The target is a bacterial protein of the MmcQ/YjbR DNA-binding family: MKYGQDPRLSQLTEICLALPEAVRCDQGQHAAFTVRKKNFAYFLNDHHGDGIVSVCAKALPGENSALIAAHPQKFYLPAYVGPRGWVGLRLDRGKIDWNEVRDLITASYLQVAPKRLAAQVEEGLG

The starting binder is a nanobody of 120 residues: DVQLVESGGGLVQPGGSLRLSCAASGFISSINEMGWFRQAPGKEREFIGSIIWGNGKTFYAVSEKGRFTISRDNSKNTLYLQMNSLRPEDTAVYYCAANLGPDSPLYGYWGQGTLVTVSS

This is the structural model for those sequences.
């Protein structure tokens, strides 16, 4: 099966790999994105048979619960990492807002990347 | 930290069966889930299936046609892959993988692999 040909994964990869030193690692139908061995995003596709295609990223403390409560049709609590502040944003519902995805990914990256790399990203936002 | 060692690979005839084992050692109390992958020469590593360690629930790749069964033995901290009706296209290195931590929904620990060759 050609999981790497999903257009959603392709677009997510473009967003993630635009960040300094980001690396993609595939695990079957899923992918992880890391900076200096720290995970900042995942592409999940039918994880544990849930039928969901999503991007997962680390939210600010408390924000994952707030996003889920406000928009439960598109945000959810991912397995294992959800209690640690991660949130899943569904990519399988309607038209995808790639600016929202980019914002979520960037915020996650800034939390896990070394300060020098985070500063480079913050300057680019400016 | 966990160490994973696969065993049971070898040469088998088409139509035959083989049972692979993956022994886990180290910080095994933290294992959330274990899974099997394989990689044929020149191909990307392919997910076969997984098992939630605490409750034994299994998940299989959509492409899996029911010839393979995943199980575990908690008392021996061992994951199994029973492979039946083997075909030459099942020839690959088979890898065991584990998820231990709250920092990833995916597998962070991998064995070195065991070779399965299906040939007459």
């Amino acid at each position: 099966m050609k999981y790497g040909q999903d257009p959603r994964l392709s677009q997510l990869t473009e967003i993630c790999l635009a960040l300094p030193e980001a690396v993609r690692c595939d695990q079957g139908q899923h992918a992880a994105f890391t900076v200096r061995k720290k995970n900042f995003a995942y592409f999940l596709n039918d994880h544990h048979g849930d039928g969901i295609v999503s991007v997962c990223a680390k939210a600010l403390p408390g924000e994952n619960s707030a996003l889920i409560a406000a928009h439960p049709q598109k945000f959810y609590l991912p397995a294992y990492v959800g209690p640690r502040g991660w949130v899943g944003l569904r990519l399988d519902r309607g038209k995808i807002d790639w600016n929202e995805v980019r914002d979520l990914i960037t915020a996650s990256y800034l939390q896990v990347a070394p300060k020098r790399l985070a500063a480079q990203v913050e300057e680019g936002l400016g | 930290d966990v160490q994973l060692v696969e065993s049971g690979g070898g040469l088998v005839q088409p139509g035959g069966s083989l049972r692979l084992s993956c022994a886990a050692s180290g910080f095994i109390s933290s294992i959330n889930e274990m899974g099997w992958f394989r990689q044929a020469p020149g191909k990307e590593r392919e997910f076969i299936g997984s098992i939630i360690w605490g409750n034994g629930k299994t998940f299989y790749a959509v492409s899996e046609k029911g010839r393979f069964t995943i199980s575990r033995d908690n008392s021996k901290n061992t994951l199994y892959l029973q492979m039946n009706s083997l075909r030459p296209e099942d020839t690959a290195v088979y890898y065991c993988a584990a998820n231990l931590g709250p920092d990833s929904p995916l597998y962070g620990y991998w064995g070195q692999g065991t070779l399965v060759t299906v040939s007459s």

Residues are numbered sequentially along each chain, without an antibody numbering scheme. On one side of the site, the target's loop residues His48 and Tyr80 meet the nanobody's CDR1, CDR2 and the start of CDR3. The rest of CDR3 lies across the target's strand residues Gln27, His30, Tyr42 and Leu44 and reaches its loop residues Val81 and Arg84.

All structures here are computed, so every effect on binding is a prediction, not a measurement. Each variant is built on the best design so far, called the template, and compared with it.

What happens when Glu33→Asp and Phe59→Leu are made together? In CDR1, Glu33 hydrogen-bonds to the target's His48 and Tyr80, while Phe59 in CDR2 rests against His48. The variant ranks worse, and the template stays. No reliable bound structure emerges. Aspartate may be too short for those bonds, or leucine a poor substitute for a ring, but the effects cannot be separated.

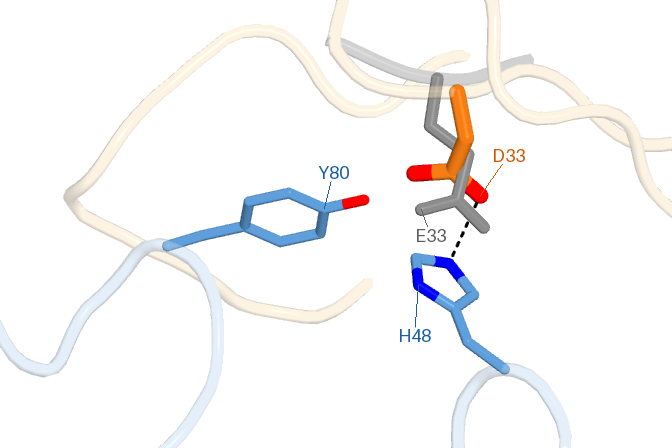
Glu33→Asp beside target His48 and Tyr80, with the old side chain in gray, the new one in orange and target residues in blue. Here and below, any dashes link polar atoms that lie close in one sampled model; some don't hold up in repeat predictions, and the text doesn't count them.

How does Asn32→Ser fare? This CDR1 asparagine lies against the target's Tyr80. The variant is expected to be a far weaker binder. Its placement on the target is uncertain, but the smaller serine may give the tyrosine ring too little support.

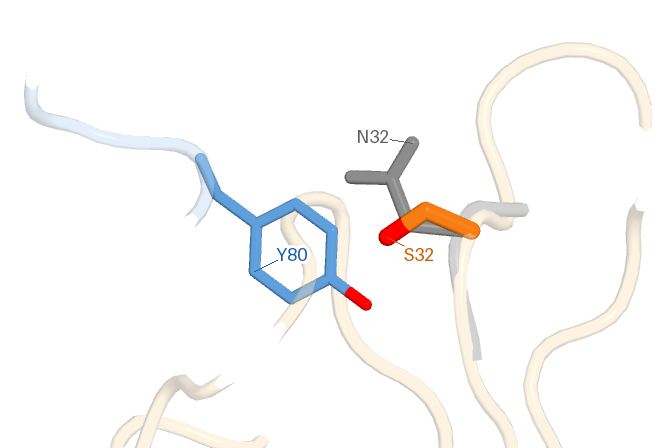
Asn32→Ser near target Tyr80, with the variant laid onto the template's pose.

What does Pro105→Ile do in CDR3? The proline touches the target's Tyr42, Leu44 and Val81 and makes a backbone hydrogen bond to His47. The replacement is predicted to be beneficial and enters the template. Isoleucine keeps those nonpolar contacts, adds target Cys56 and bonds through its backbone to Tyr42 instead. Nearby, the binder's Asp103 gains links to target Asn39 and Lys58. Isoleucine probably fills this hydrophobic pocket better, and it supplies a backbone NH that proline lacks.

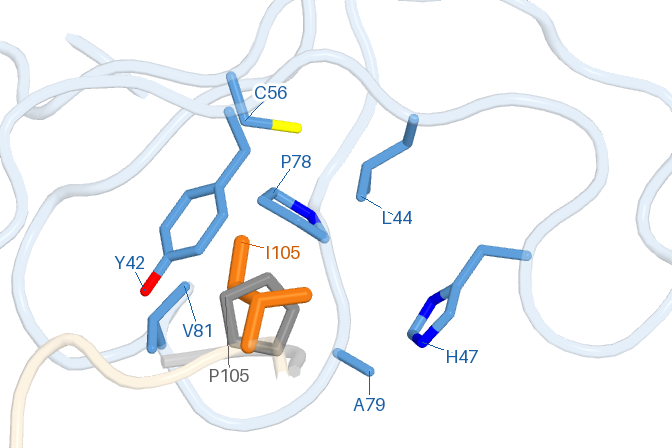
Pro105→Ile among target residues including Tyr42, Leu44, Cys56 and Val81.

What about Phe59→Tyr with Pro102→Ser? Phe59 contacts the target's His48, and Pro102 in CDR3 leans on its Arg84. This pair ranks better, and both replacements are carried forward. Each new residue keeps the same partner, while the binder's Ile105 now also reaches target Pro78. Removing a proline may let CDR3 settle more comfortably, though this variant alone cannot assign the credit.

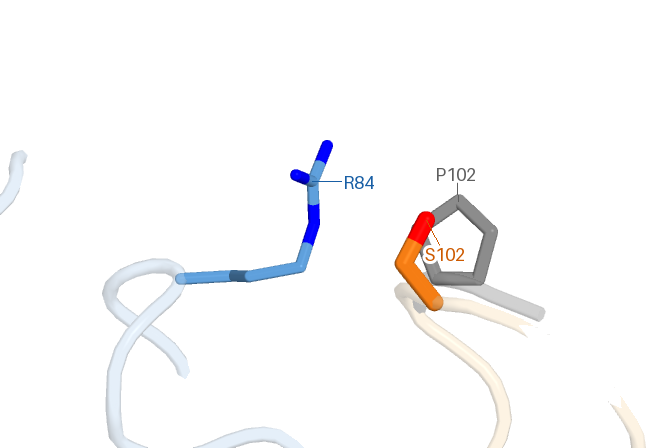
Pro102→Ser beside target Arg84.

How does the interface respond to Asp103→Glu? In the template, this CDR3 aspartate forms salt bridges with the target's Lys58 and Arg84, a hydrogen bond to Trp86, and backbone hydrogen bonds to Asn39 and Tyr42. The variant is expected to be a stronger binder and becomes the template. Yet the glutamate only grazes target Asn39, Tyr42 and Val81, so the contacts do not explain the gain.

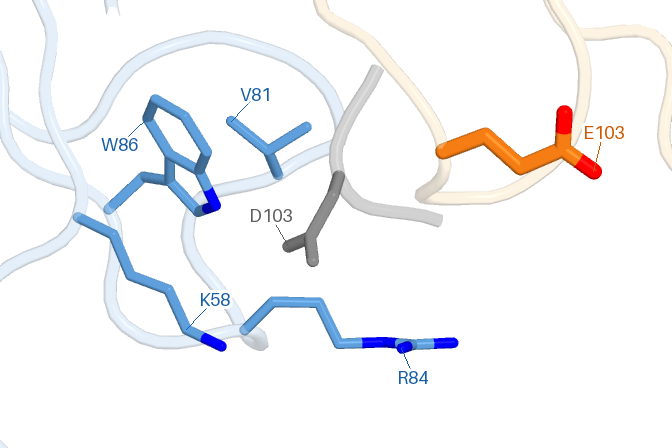
Asp103→Glu with target Lys58, Val81, Arg84 and Trp86.

What follows from Ile105→Phe? The isoleucine sits among the target's Tyr42, Leu44, Cys56, Pro78 and Val81. The variant ranks far worse, so isoleucine stays. The ring reaches further, to target His47, Ala79 and Tyr80, but the backbone bond to Tyr42 disappears, and the binder's Glu33 and Asn99 stop packing against Tyr80. A bulky ring probably disturbs the fit around it, even while adding contacts of its own.

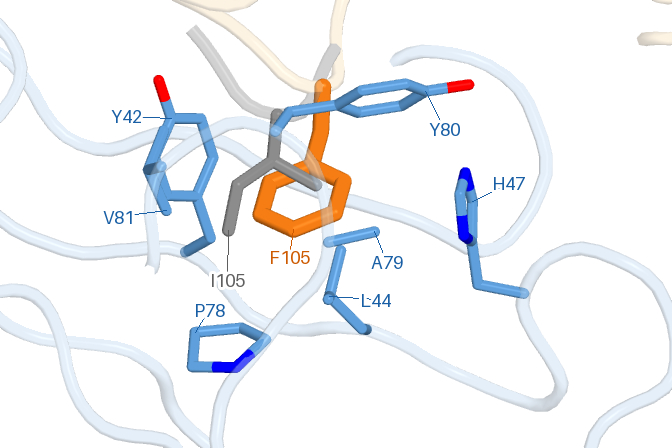
Ile105→Phe among target residues including Tyr42, His47, Tyr80 and Val81.

Where does Asn99→Trp lead? Asn99, early in CDR3, is another neighbor of the target's Tyr80. The replacement is predicted to be strongly deleterious. The complex cannot be modeled with confidence, perhaps because tryptophan is too large for a space shared with the binder's Asn32 and Glu33.

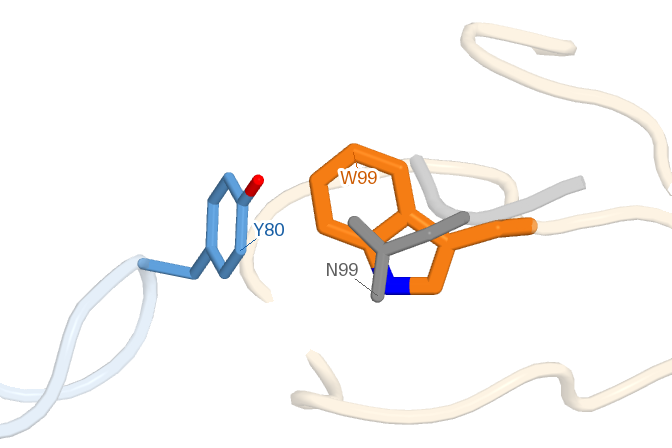
Asn99→Trp beside target Tyr80.

What if Ile52→Leu accompanies Ile105→Phe? Ile52 in CDR2 presses against the target's His48, and Ile105 occupies the pocket by its Tyr42 and Leu44. A much weaker binder is expected. Leu52 makes only glancing contact with His48 and Tyr80, Phe105 again lacks the backbone bond, and the binder's Asn32, Glu33 and Asn99 all lose their packing against Tyr80. Phenylalanine alone was already costly, so the leucine's share is unclear.

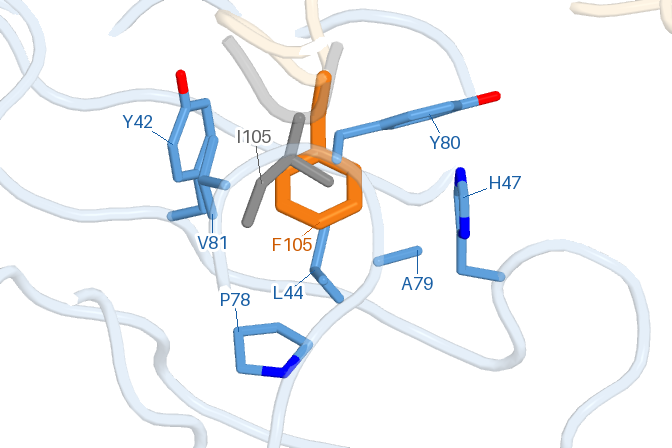
Ile105→Phe in the double variant, with target residues including Tyr42, Leu44 and Tyr80.

What is the effect of Ser104→Glu? This CDR3 serine hydrogen-bonds to the target's Tyr42. The replacement is predicted to be neutral, and the template keeps serine. Glutamate gives up the bond and merely brushes the surface, while the binder's Glu103 gains a salt bridge to target Arg84. The loss and the gain may offset each other.

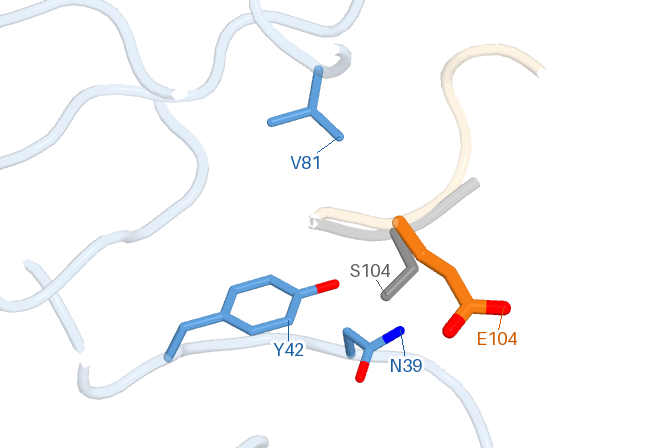
Ser104→Glu near target Asn39, Tyr42 and Val81.

How do Asn32→Ser and Tyr59→Arg behave together? Asn32 touches the target's Tyr80, and Tyr59 its His48. The combination ranks far worse. Both new residues keep those partners, and arginine adds a hydrogen bond to the His48 backbone, but the binder's Glu33 and Asn99 no longer pack against Tyr80. Ser32 is a plausible cause given its earlier result, although arginine is not tested alone.

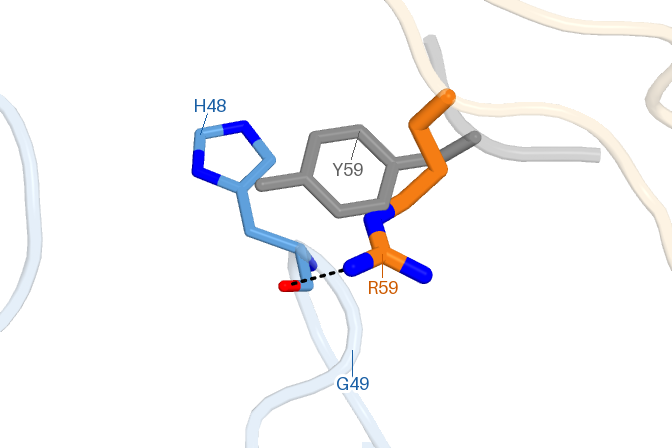
Tyr59→Arg beside target His48 and Gly49.

What does the pocket make of Ile105→Met? Isoleucine's branched side chain contacts the nonpolar lining, including the target's Leu44, Cys56 and Val81. This variant is expected to be a weaker binder. Methionine preserves the contacts and the backbone bond and even adds target Ala79, so no lost contact explains the drop. Its longer, more flexible chain may be costlier to hold in place.

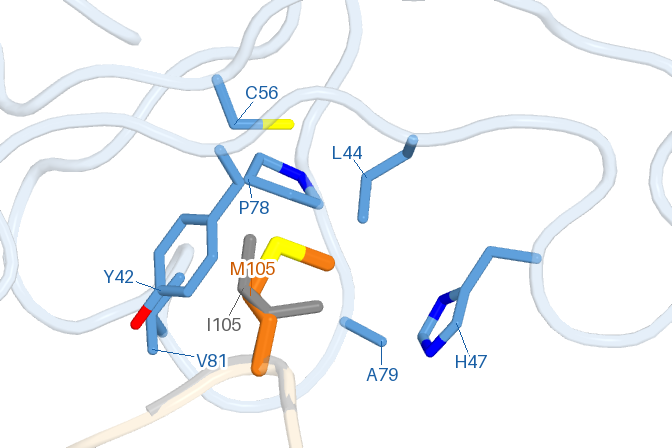
Ile105→Met among target residues including Tyr42, Leu44, Cys56 and Ala79.

What comes of pairing Tyr59→Leu with Gly101→Ser? Tyr59 lies against the target's His48, while Gly101 in CDR3 only just reaches its Tyr80. Together they are predicted to be strongly deleterious, and no dependable bound arrangement is found. Losing the ring or crowding the glycine's position could be responsible. Both variants with Leu59 rank lower, but each carries another replacement.

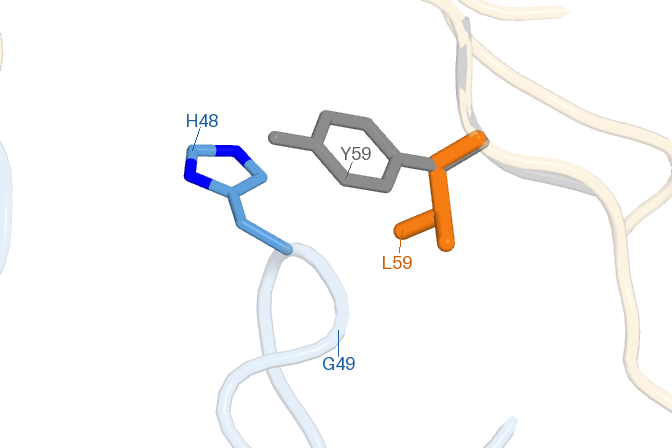
Tyr59→Leu near target His48 and Gly49, with the variant laid onto the template's pose.

How does Tyr107→Val turn out? This CDR3 tyrosine lies along the target's Gln27 and bonds to it through the backbone. The variant ranks far worse. Valine still touches Gln27, but the bond is gone and the nanobody shifts, with its Glu33 trading hydrogen bonds to target His48 and Tyr80 for a salt bridge to Arg84. The tyrosine probably helps set the orientation of the whole binder.

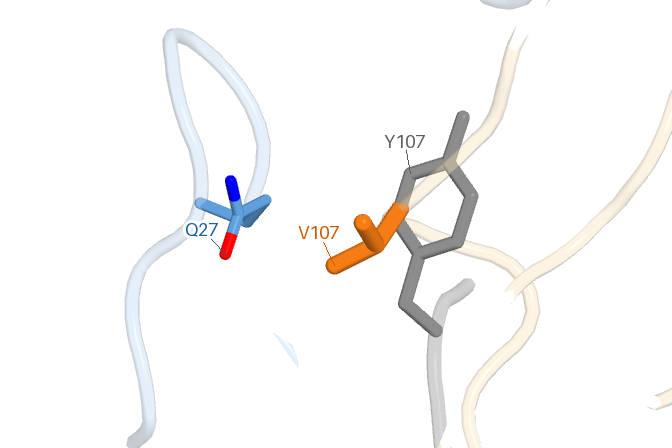
Tyr107→Val beside target Gln27.

What happens with Tyr59→Phe alone? This removes the hydroxyl from the ring that contacts the target's His48. The variant ranks about the same, and tyrosine remains in the template. Phenylalanine makes the same contact, so the hydroxyl seems dispensable. That suggests Pro102→Ser supplied the earlier paired gain, although the template has since acquired Glu103.

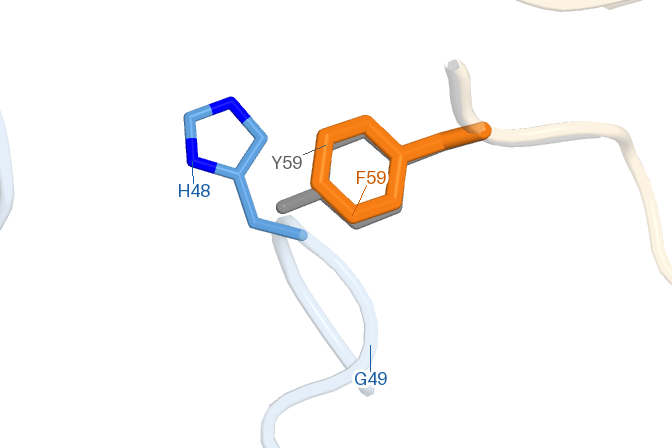
Tyr59→Phe beside target His48 and Gly49.

What do Gly101→Lys and Ser104→Arg do together? Gly101 skims the target's Tyr80, and Ser104 hydrogen-bonds to its Tyr42. The result is expected to be a far weaker binder, with no trustworthy structure to inspect. Two long, positive side chains may crowd CDR3 or be repelled by the target's Lys58 and Arg84, but neither can be singled out.

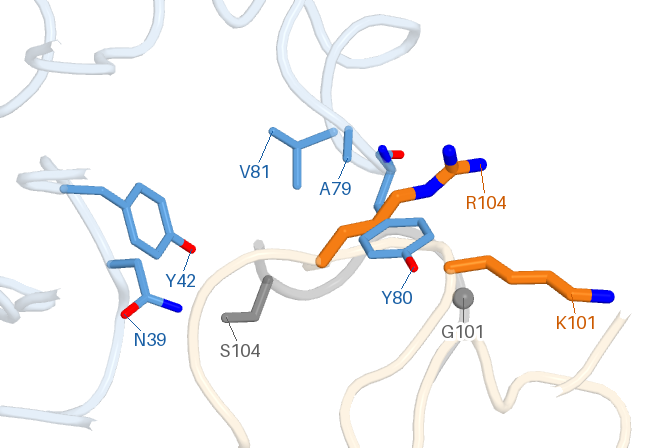
Ser104→Arg and Gly101→Lys near target residues including Asn39, Tyr42 and Tyr80, with the variant laid onto the template's pose.

The best design carries Phe59→Tyr, Pro102→Ser, Asp103→Glu and Pro105→Ile. It ranks far better than the start, and its interface is predicted with confidence.

Its sequence is: DVQLVESGGGLVQPGGSLRLSCAASGFISSINEMGWFRQAPGKEREFIGSIIWGNGKTYYAVSEKGRFTISRDNSKNTLYLQMNSLRPEDTAVYYCAANLGSESILYGYWGQGTLVTVSS

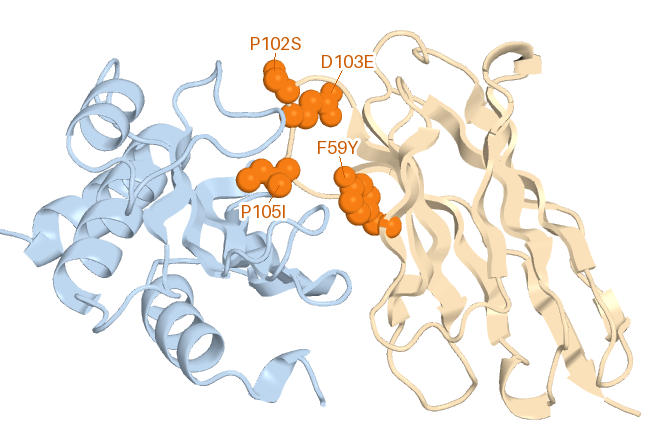
The final complex, with the target in pale blue, the binder in pale orange and side chains that differ from the start as orange spheres.

For this target, the predictions favor a medium-sized, branched hydrophobic residue at binder position 105, filling the pocket of target Tyr42, Leu44, Cys56, Pro78 and Val81 while its backbone bonds to Tyr42. Isoleucine outranks proline, methionine and phenylalanine there. Around the target's His48 and Tyr80, they favor keeping the binder's compact polar Asn32 and Asn99, hydrogen-bonding Glu33, nonpolar Ile52 and an aromatic ring at 59. At the target's Gln27, they favor the binder's Tyr107, joined in the model by Phe37, Leu106 and Trp110.

Within CDR3, the predictions also prefer glutamate to aspartate at 103 and probably serine to proline at 102, while 104 accepts serine or glutamate. They argue against large rings at 99 or 105, trimming 32 to serine or 107 to valine, and placing long positive side chains at 101 and 104 together. Extra contacts at one position are a poor trade when the modeled grip on the target's Tyr80 loosens.